# Shaping a Minibinder Against a Nitroreductase Domain

The starting design is a 68-residue minibinder that rests its first and third helices against a nitroreductase domain-containing protein from Actinomycetota.

Target sequence: MPGQERPASALATMRRRRMHREFEPAPIDEETLRTLAWAATRAPAGGNQVSRFLLVVKDPRLVRTIVDVTPSYIGTLPAAIIVIATDVDQAETQMGAQGRDQLSRLDAGAAAENVALAAVELGIGCYLFRCANEAALRVVLDLPASVRVEFLAAVGHPVASPMPAPKAPPQIVYVDRWEGERWEVTPP

Starting design: SEAEAALEALVRRIFEATLQFLRDKRGYSPARLAEAERRYQRRLARAKANGEDLLLSGNVFYKKLLSE

Structure prediction before any mutation:
């Protein structure tokens, strides 16, 4: 099909992904927020997805409160925060202690990365973080005792001239054995 | 009103959780926690006297307290 643009590849999206700590104040429309939340649901989940839950916070008073109780590097207020949580009782019922303590956290990480990648495709800035002041976050969100917050995605329209991202250290990739052959990994 | 009382209770719970974080993760002494409590009470009293939004007034205080 000459003249028709290809959709962005997953690799191109991953290449463009960065953390955005600065946002324009404009809100994100509901359709876009629904798409970001949907992306999280597409991540794999060990056993089943009944124990992973999403909470989209778009009320500006709550967004501000979450940011203000969180020791974080967010520079300006996001338009919304997508909360990725686990019902630990359901996780334990489905997968035992391993589900409660390990698999659900891995599942949340996959969901968070899906949100970040979807944000790139949609032209939305995304910052993934955790709240070290967890007890305050639970109060702000009125969470039941069985619900544990795993990750938060601050989302908003990116600023035109963002601060440069910090340099990431090179990643080590070993082949076959720990400290065996090393691959130098460069963007494809 | 019931709504105002509920909001004040919410702000109080957020503050208590933040004190717990400061104690457990930042090693605040009992004296330092007591001073934070006094600062909270003064700020709350002022916000109520001035008709300020208690949630937003609390937010300013938590941010300041956590940055110290």
């Amino acid at each position: 099909m000459p003249g028709q643009e290809r959709p962005a590849s997953a690799l191109a999206t991953m290449r463009r992904r960065r953390m955005h700590r600065e946002f324009e104040p404009a809100p994100i429309d509901e359709e876009t927020l629904r798409t970001l939340a949907w992306a999280a649901t597409r991540a794999p989940a060990g056993g089943n997805q009944v124990s992973r839950f999403l909470l989209v916070v778009k009320d500006p008073r709550l967004v501000r409160t979450i940011v203000d109780v969180t020791p974080s590097y967010i520079g300006t207020l996001p338009a919304a925060i997508i909360v990725i949580a686990t019902d630990v009782d359901q996780a334990e019922t489905q997968m035992g202690a391993q589900g409660r303590d390990q698999l659900s956290r891995l599942d949340a990480g996959a969901a968070a990365e899906n949100v970040a990648l979807a944000a790139v495709e949609l032209g939305i800035g995304c910052y993934l973080f955790r709240c070290a002041n967890e007890a305050a976050l639970r109060v702000v969100l009125d969470l039941p005792a069985s619900v544990r917050v795993e990750f938060l995605a601050a989302v908003g329209h990116p600023v035109a001239s963002p601060m440069p991202a910090p340099k990431a250290p090179p990643q080590i990739v070993y082949v076959d054995r720990w400290e065996g052959e090393r691959w130098e990994v460069t963007p494809p | 009103s019931e709504a105002e009382a509920a909001l004040e209770a919410l702000v109080r719970r957020i503050f208590e959780a933040t004190l717990q974080f400061l104690r457990d993760k930042r090693g605040y002494s009992p004296a330092r926690l007591a001073e934070a409590e006094r600062r909270y009470q003064r700020r709350l009293a002022r916000a109520k006297a001035n008709g300020e939004d208690l949630l937003l007034s609390g937010n300013v205080f938590y941010k300041k307290l956590l940055s110290e």

All structures and outcomes here come from computation, not from measurement.

From the binder's first helix, Arg13 and Ile14 meet the target's Val139, Ala17 lies against Ala135 and Ala136, Thr18 hydrogen-bonds to Asn133, and Phe21 reaches Pro71. In a binder loop, Asp53 forms a salt bridge with the target's Arg61. The third helix runs along the target from Arg61 to Val69.

## 1. Position 17

Q: What happens on changing the binder's alanine 17 to glycine?

A: Computed binding goes up sharply. Alanine rests against the target's Ala135 and Ala136, whereas glycine only brushes those residues and Asn133. Losing the methyl group may let the first helix settle more comfortably, although the contacts alone do not explain the gain. This mutant becomes the current lead.

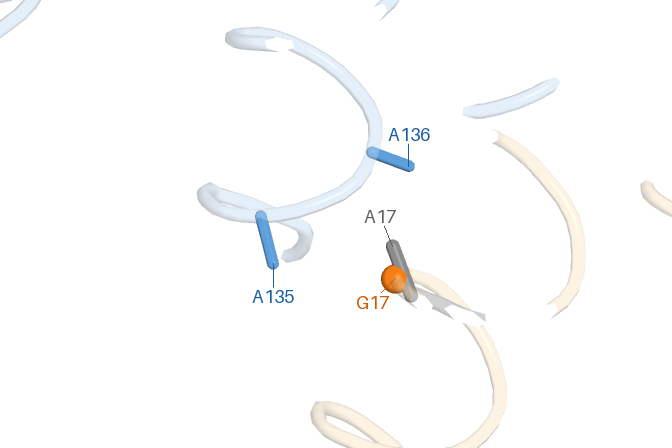
Alanine 17 to glycine beside the target's Ala135 and Ala136, with the old side chain gray, the new residue orange and target residues blue. Here and below, any dashes link polar atoms that lie close in one sampled model; the text goes by what most predictions agree on, which may be fewer bonds.

## 2. Positions 7, 21 and 67

Q: What about combining leucine 7 to glutamate, phenylalanine 21 to tyrosine and serine 67 to asparagine?

A: Predicted affinity is about the same, so the current lead stays. Glu7 turns a glancing contact with the target's Arg61 into a salt bridge, Tyr21 keeps phenylalanine's partners, and position 67 still has none. The substitutions could each be neutral or could offset one another.

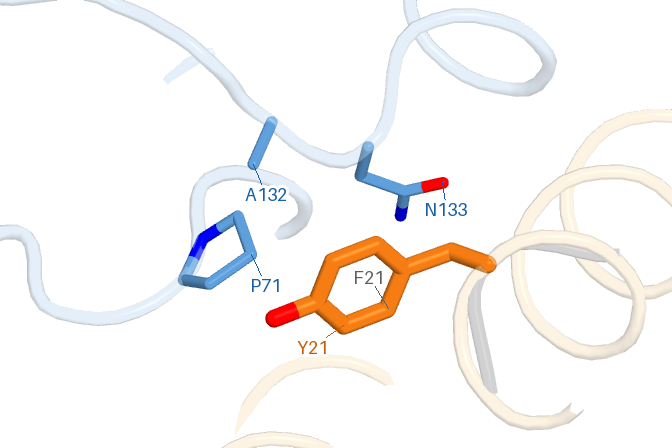
Phenylalanine 21 to tyrosine, with the target's Pro71, Ala132 and Asn133.

## 3. Position 21

Q: How does phenylalanine 21 to tyrosine fare alone?

A: It is predicted to weaken binding. Both rings lie against the target's Pro71, Ala132 and Asn133, so the contacts offer no clear cause. The added hydroxyl may be awkward to accommodate by these loops, a cost perhaps masked in the previous combination.

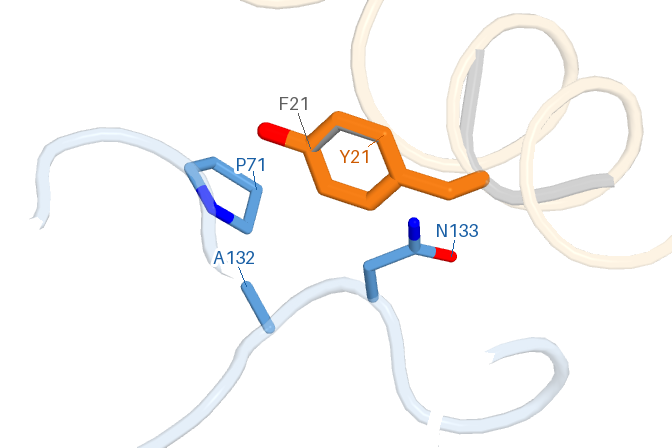
Phenylalanine 21 to tyrosine near the target's Pro71, Ala132 and Asn133.

## 4. Position 66

Q: In the third helix, what follows from leucine 66 to phenylalanine?

A: Predicted affinity is lower. Leucine touches the target's Val69, while the ring also reaches Thr70, Pro71 and Asn133, and the binder's Leu56 picks up the target's Arg61. Wider contact need not mean better fit, and the ring may crowd the target's loops.

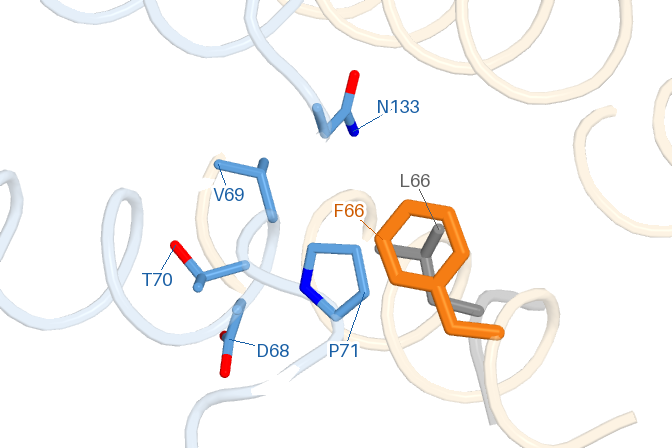
Leucine 66 to phenylalanine, with the target's Val69, Thr70, Pro71 and Asn133.

## 5. Positions 17, 59 and 60

Q: What comes of glycine 17 to proline, asparagine 59 to aspartate and valine 60 to isoleucine?

A: Computed binding falls steeply. Pro17 presses against the target's Ala135 and Ala136, but proline tends to distort helices. Asp59 trades a hydrogen bond to the target's Thr65 for a backbone one to Asp68, bringing like charges near each other. Ile60, like valine, has no lasting partner. Either of the first two substitutions could be costly, but neither is isolated.

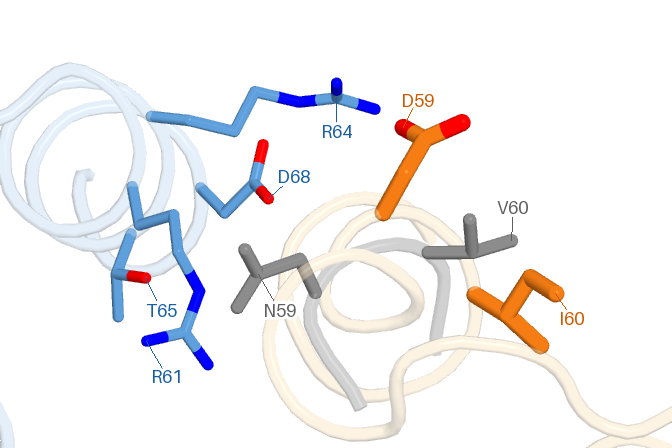
Asparagine 59 to aspartate and valine 60 to isoleucine, with the target's Arg61, Arg64, Thr65 and Asp68.

## 6. Positions 7, 55 and 62

Q: And leucine 7 to asparagine, leucine 55 to isoleucine and tyrosine 62 to isoleucine?

A: Together they are predicted to weaken binding greatly. Positions 7 and 55 both lose the target's Arg61, with Ile55 merely grazing Thr65, while Ile62 keeps Val69. Elsewhere, the binder's Ile14 and Leu66 gain contacts, but Phe21 and Asn59 lose some packing. This suggests a shifted interface, with no single substitution clearly responsible.

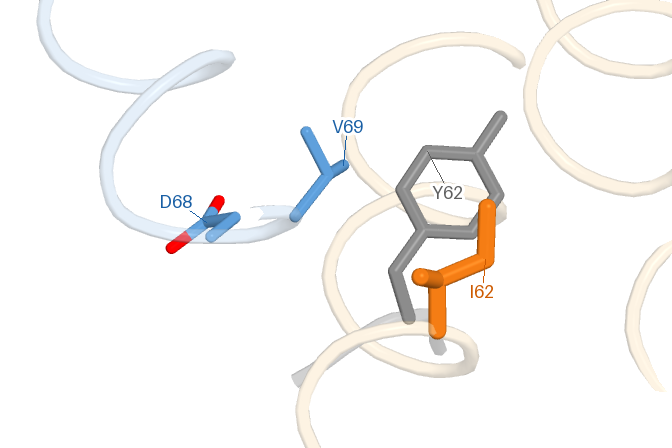
Tyrosine 62 to isoleucine beside the target's Asp68 and Val69.

## 7. Positions 18, 20 and 21

Q: What if the first helix takes threonine 18 to valine, glutamine 20 to glutamate and phenylalanine 21 to leucine?

A: Predicted affinity is far lower, and the binder cannot be placed reliably. Valine lacks the hydroxyl for threonine's hydrogen bond to the target's Asn133, glutamate adds charge where glutamine meets Ala135, and leucine removes the ring beside Pro71. Any of these might contribute.

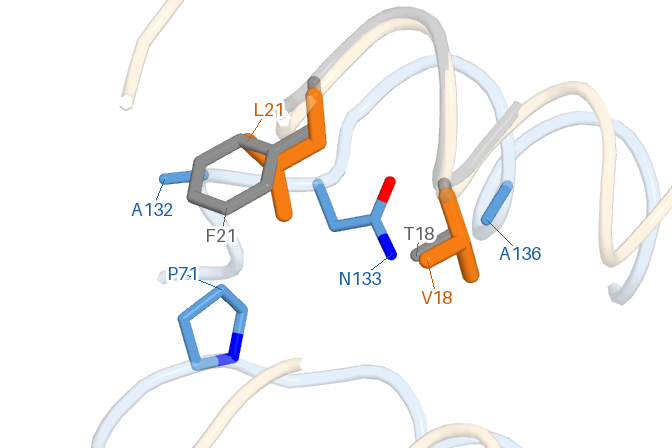
Phenylalanine 21 to leucine and threonine 18 to valine, overlaid on the earlier design's pose, with the target's Pro71, Ala132, Asn133 and Ala136.

## 8. Position 60

Q: What does valine 60 to alanine do?

A: Computed binding is essentially unchanged, and the current lead keeps valine. Neither side chain consistently reaches the target, which probably explains why trimming this third-helix position costs so little.

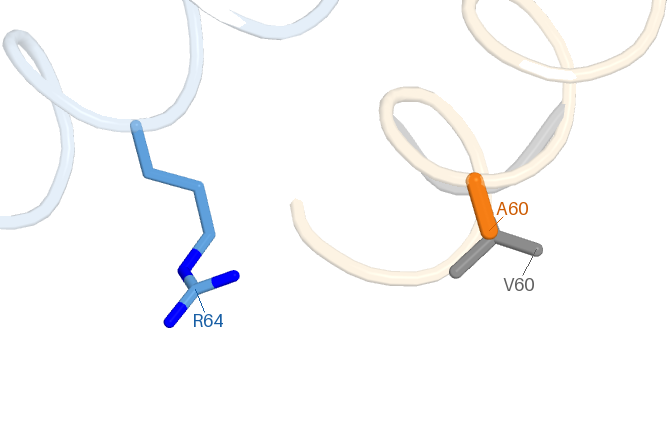
Valine 60 to alanine, with the target's Arg64.

## 9. Position 18

Q: How does threonine 18 to serine turn out?

A: Computed binding goes down. Both residues hydrogen-bond to the target's Asn133, so that contact does not explain the loss. Threonine's methyl group may help hold the hydroxyl in a useful orientation.

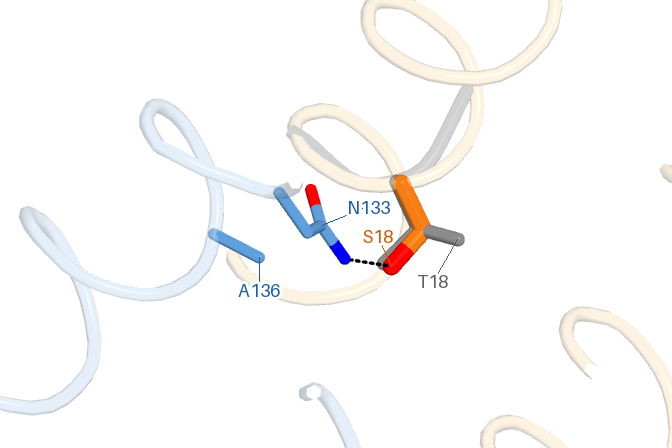
Threonine 18 to serine beside the target's Asn133 and Ala136.

## 10. Position 60

Q: What is the effect of valine 60 to leucine?

A: This substitution is predicted to weaken binding. The longer side chain just reaches the target's Arg64, and the binder's Leu66 gains contact with the target's Pro71. Since alanine is tolerated, the extra length may be nudging the third helix unfavorably.

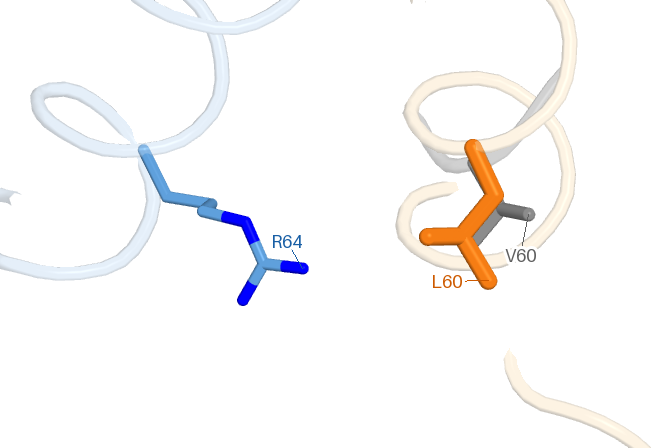
Valine 60 to leucine near the target's Arg64.

## 11. Position 53

Q: In the binder's loop, what happens with aspartate 53 to tyrosine?

A: Predicted affinity drops sharply, and no dependable bound arrangement emerges. Aspartate pairs with the target's positively charged Arg61. A bulky, neutral tyrosine cannot supply that salt bridge, a plausible reason for the loss.

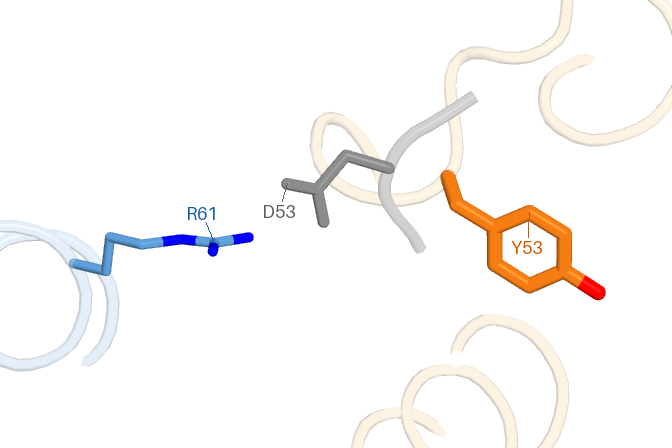
Aspartate 53 to tyrosine, with the target's Arg61.

## 12. Position 7

Q: What does leucine 7 to glutamate do by itself?

A: Predicted affinity holds about level, and the substitution is not kept. Glutamate replaces a faint contact with the target's Arg61 by a salt bridge. The cost of taking water away from the charged groups may cancel their attraction.

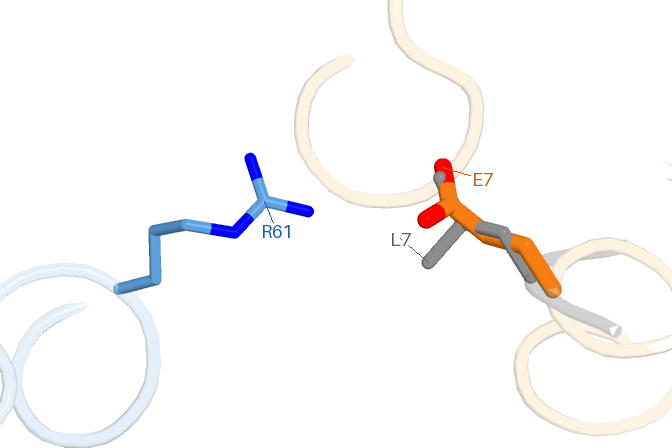
Leucine 7 to glutamate beside the target's Arg61.

## 13. Positions 10, 14 and 53

Q: What about leucine 10 to phenylalanine, isoleucine 14 to lysine and aspartate 53 to serine?

A: Computed binding is much weaker, and the mutant's placement is uncertain. In the current lead, Leu10 skims the target's Val139, Ile14 sits against Val139 and Val140, and Asp53 pairs with Arg61. Charge at the hydrophobic patch and removal of the salt bridge are both plausible causes, while phenylalanine's effect cannot be separated.

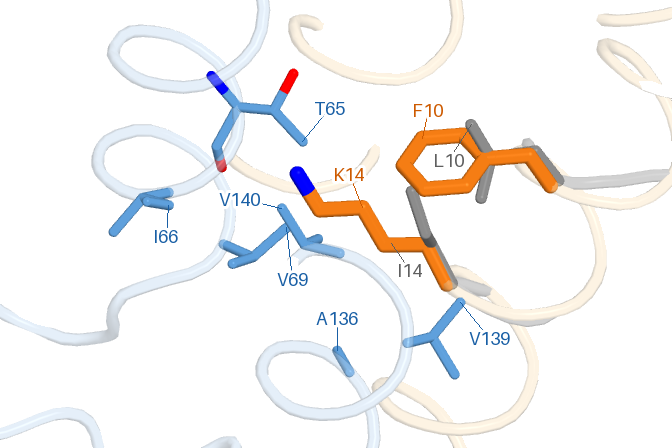
Isoleucine 14 to lysine and leucine 10 to phenylalanine, overlaid on the earlier design's pose, with target residues including Val69, Val139 and Val140.

## 14. Position 14

Q: How does isoleucine 14 to methionine fare?

A: It is predicted to weaken binding severely, leaving no trustworthy model of the complex. Methionine is hydrophobic too, but longer and more flexible. The target's Val139 and Val140 appear to favor isoleucine's compact, branched shape.

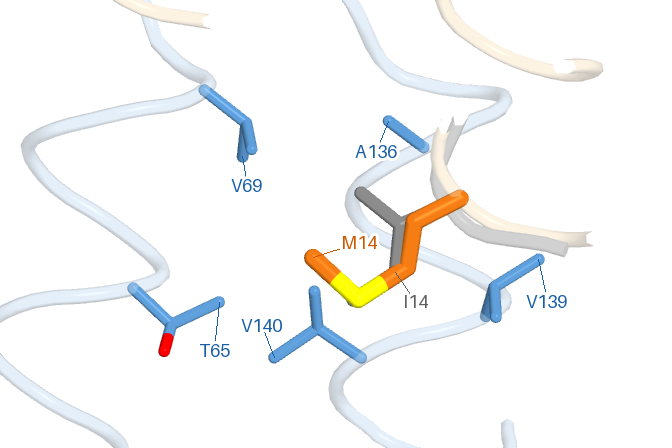
Isoleucine 14 to methionine, with the target's Thr65, Val69, Ala136, Val139 and Val140.

## 15. Positions 7, 10 and 62

Q: What comes of leucine 7 to glutamate, leucine 10 to phenylalanine and tyrosine 62 to isoleucine?

A: Predicted affinity is higher, and all three join Gly17 in the current lead. Where Leu10 only skims the target's Val139, Phe10 nestles against the target's Leu62, Val139 and Val140. Glu7 pairs with the target's Arg61, and the binder's Ile62 retains the contact with Val69. Since Glu7 alone changes little, fuller hydrophobic packing by Phe10 is an appealing explanation, but no mutant isolates it.

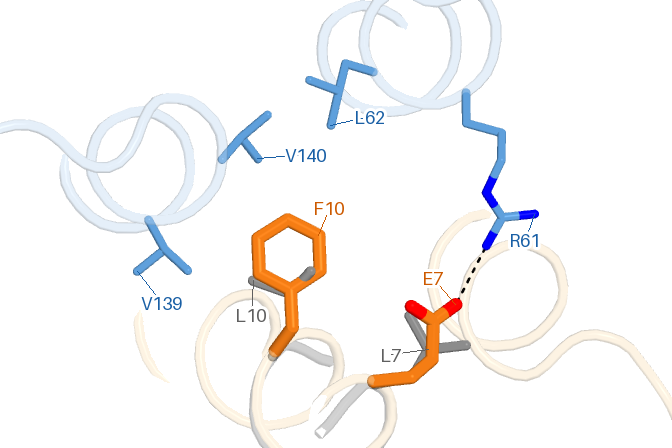
Leucine 10 to phenylalanine and leucine 7 to glutamate, with the target's Arg61, Leu62, Val139 and Val140.

## 16. Position 62

Q: What follows from changing the binder's isoleucine 62 to tryptophan?

A: Computed binding goes down. Tryptophan touches the target's Asp68 as well as Val69, and the binder's Gly58 gains a backbone hydrogen bond to Asp68. However, the binder's Asn59 loses its hydrogen bond and packing with Thr65, and Phe10 loses the target's Leu62. The large ring seems to displace useful contacts.

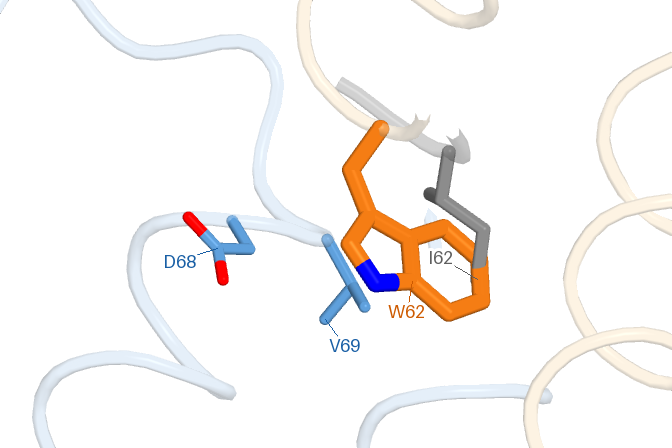
Isoleucine 62 to tryptophan beside the target's Asp68 and Val69.

## 17. Position 67

Q: What does serine 67 to asparagine do alone?

A: It makes no appreciable difference to predicted binding, so serine stays. Neither residue holds a contact with the target from this end of the third helix.

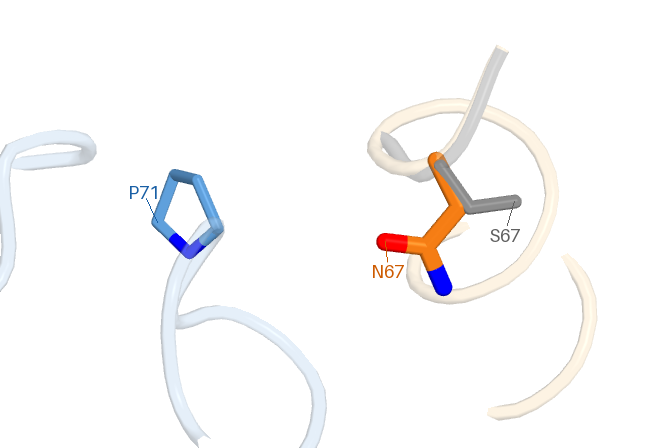
Serine 67 to asparagine, with the target's Pro71.

## What this target wants

The best design overall is mutant 15, carrying Glu7, Phe10, Gly17 and Ile62, with far higher predicted affinity than the start.

Final design: SEAEAAEEAFVRRIFEGTLQFLRDKRGYSPARLAEAERRYQRRLARAKANGEDLLLSGNVFIKKLLSE

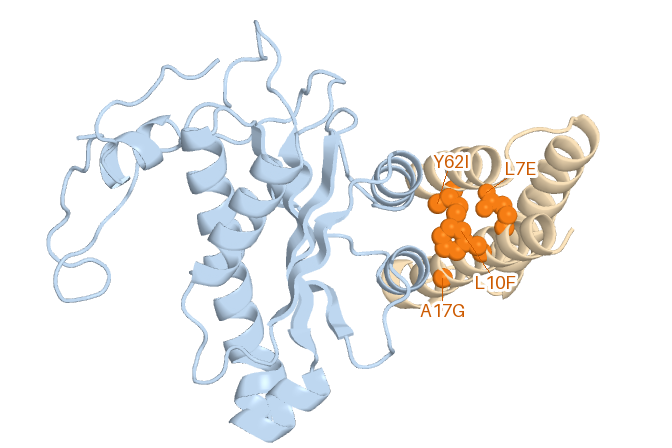
The final complex, with the target pale blue, the binder pale orange and side chains that differ from the start as orange spheres.

On the binder's first helix, the predictions favor branched Ile14 against the target's Val139 and Val140, glycine at position 17 opposite Ala135 and Ala136, Thr18 bonded to Asn133, and Phe21 beside Pro71. Aromatic Phe10 extends the hydrophobic contact and is favored in combination with Glu7 and Ile62.

Along the loop and third helix, they favor acidic Asp53 facing the target's Arg61, although a further salt bridge there adds little alone. The best design also keeps Leu55 against Arg61, Asn59 hydrogen-bonded to Thr65, and aliphatic Ile62 and Leu66 over Val69, though positions 55 and 59 are changed only in combinations.

The predictions disfavor methionine at binder position 14, serine at 18, tyrosine at 53 and, on its own, tyrosine at 21. They also discourage added bulk on the third helix, where Leu60, Trp62 and Phe66 each reach more of the target yet lower computed binding.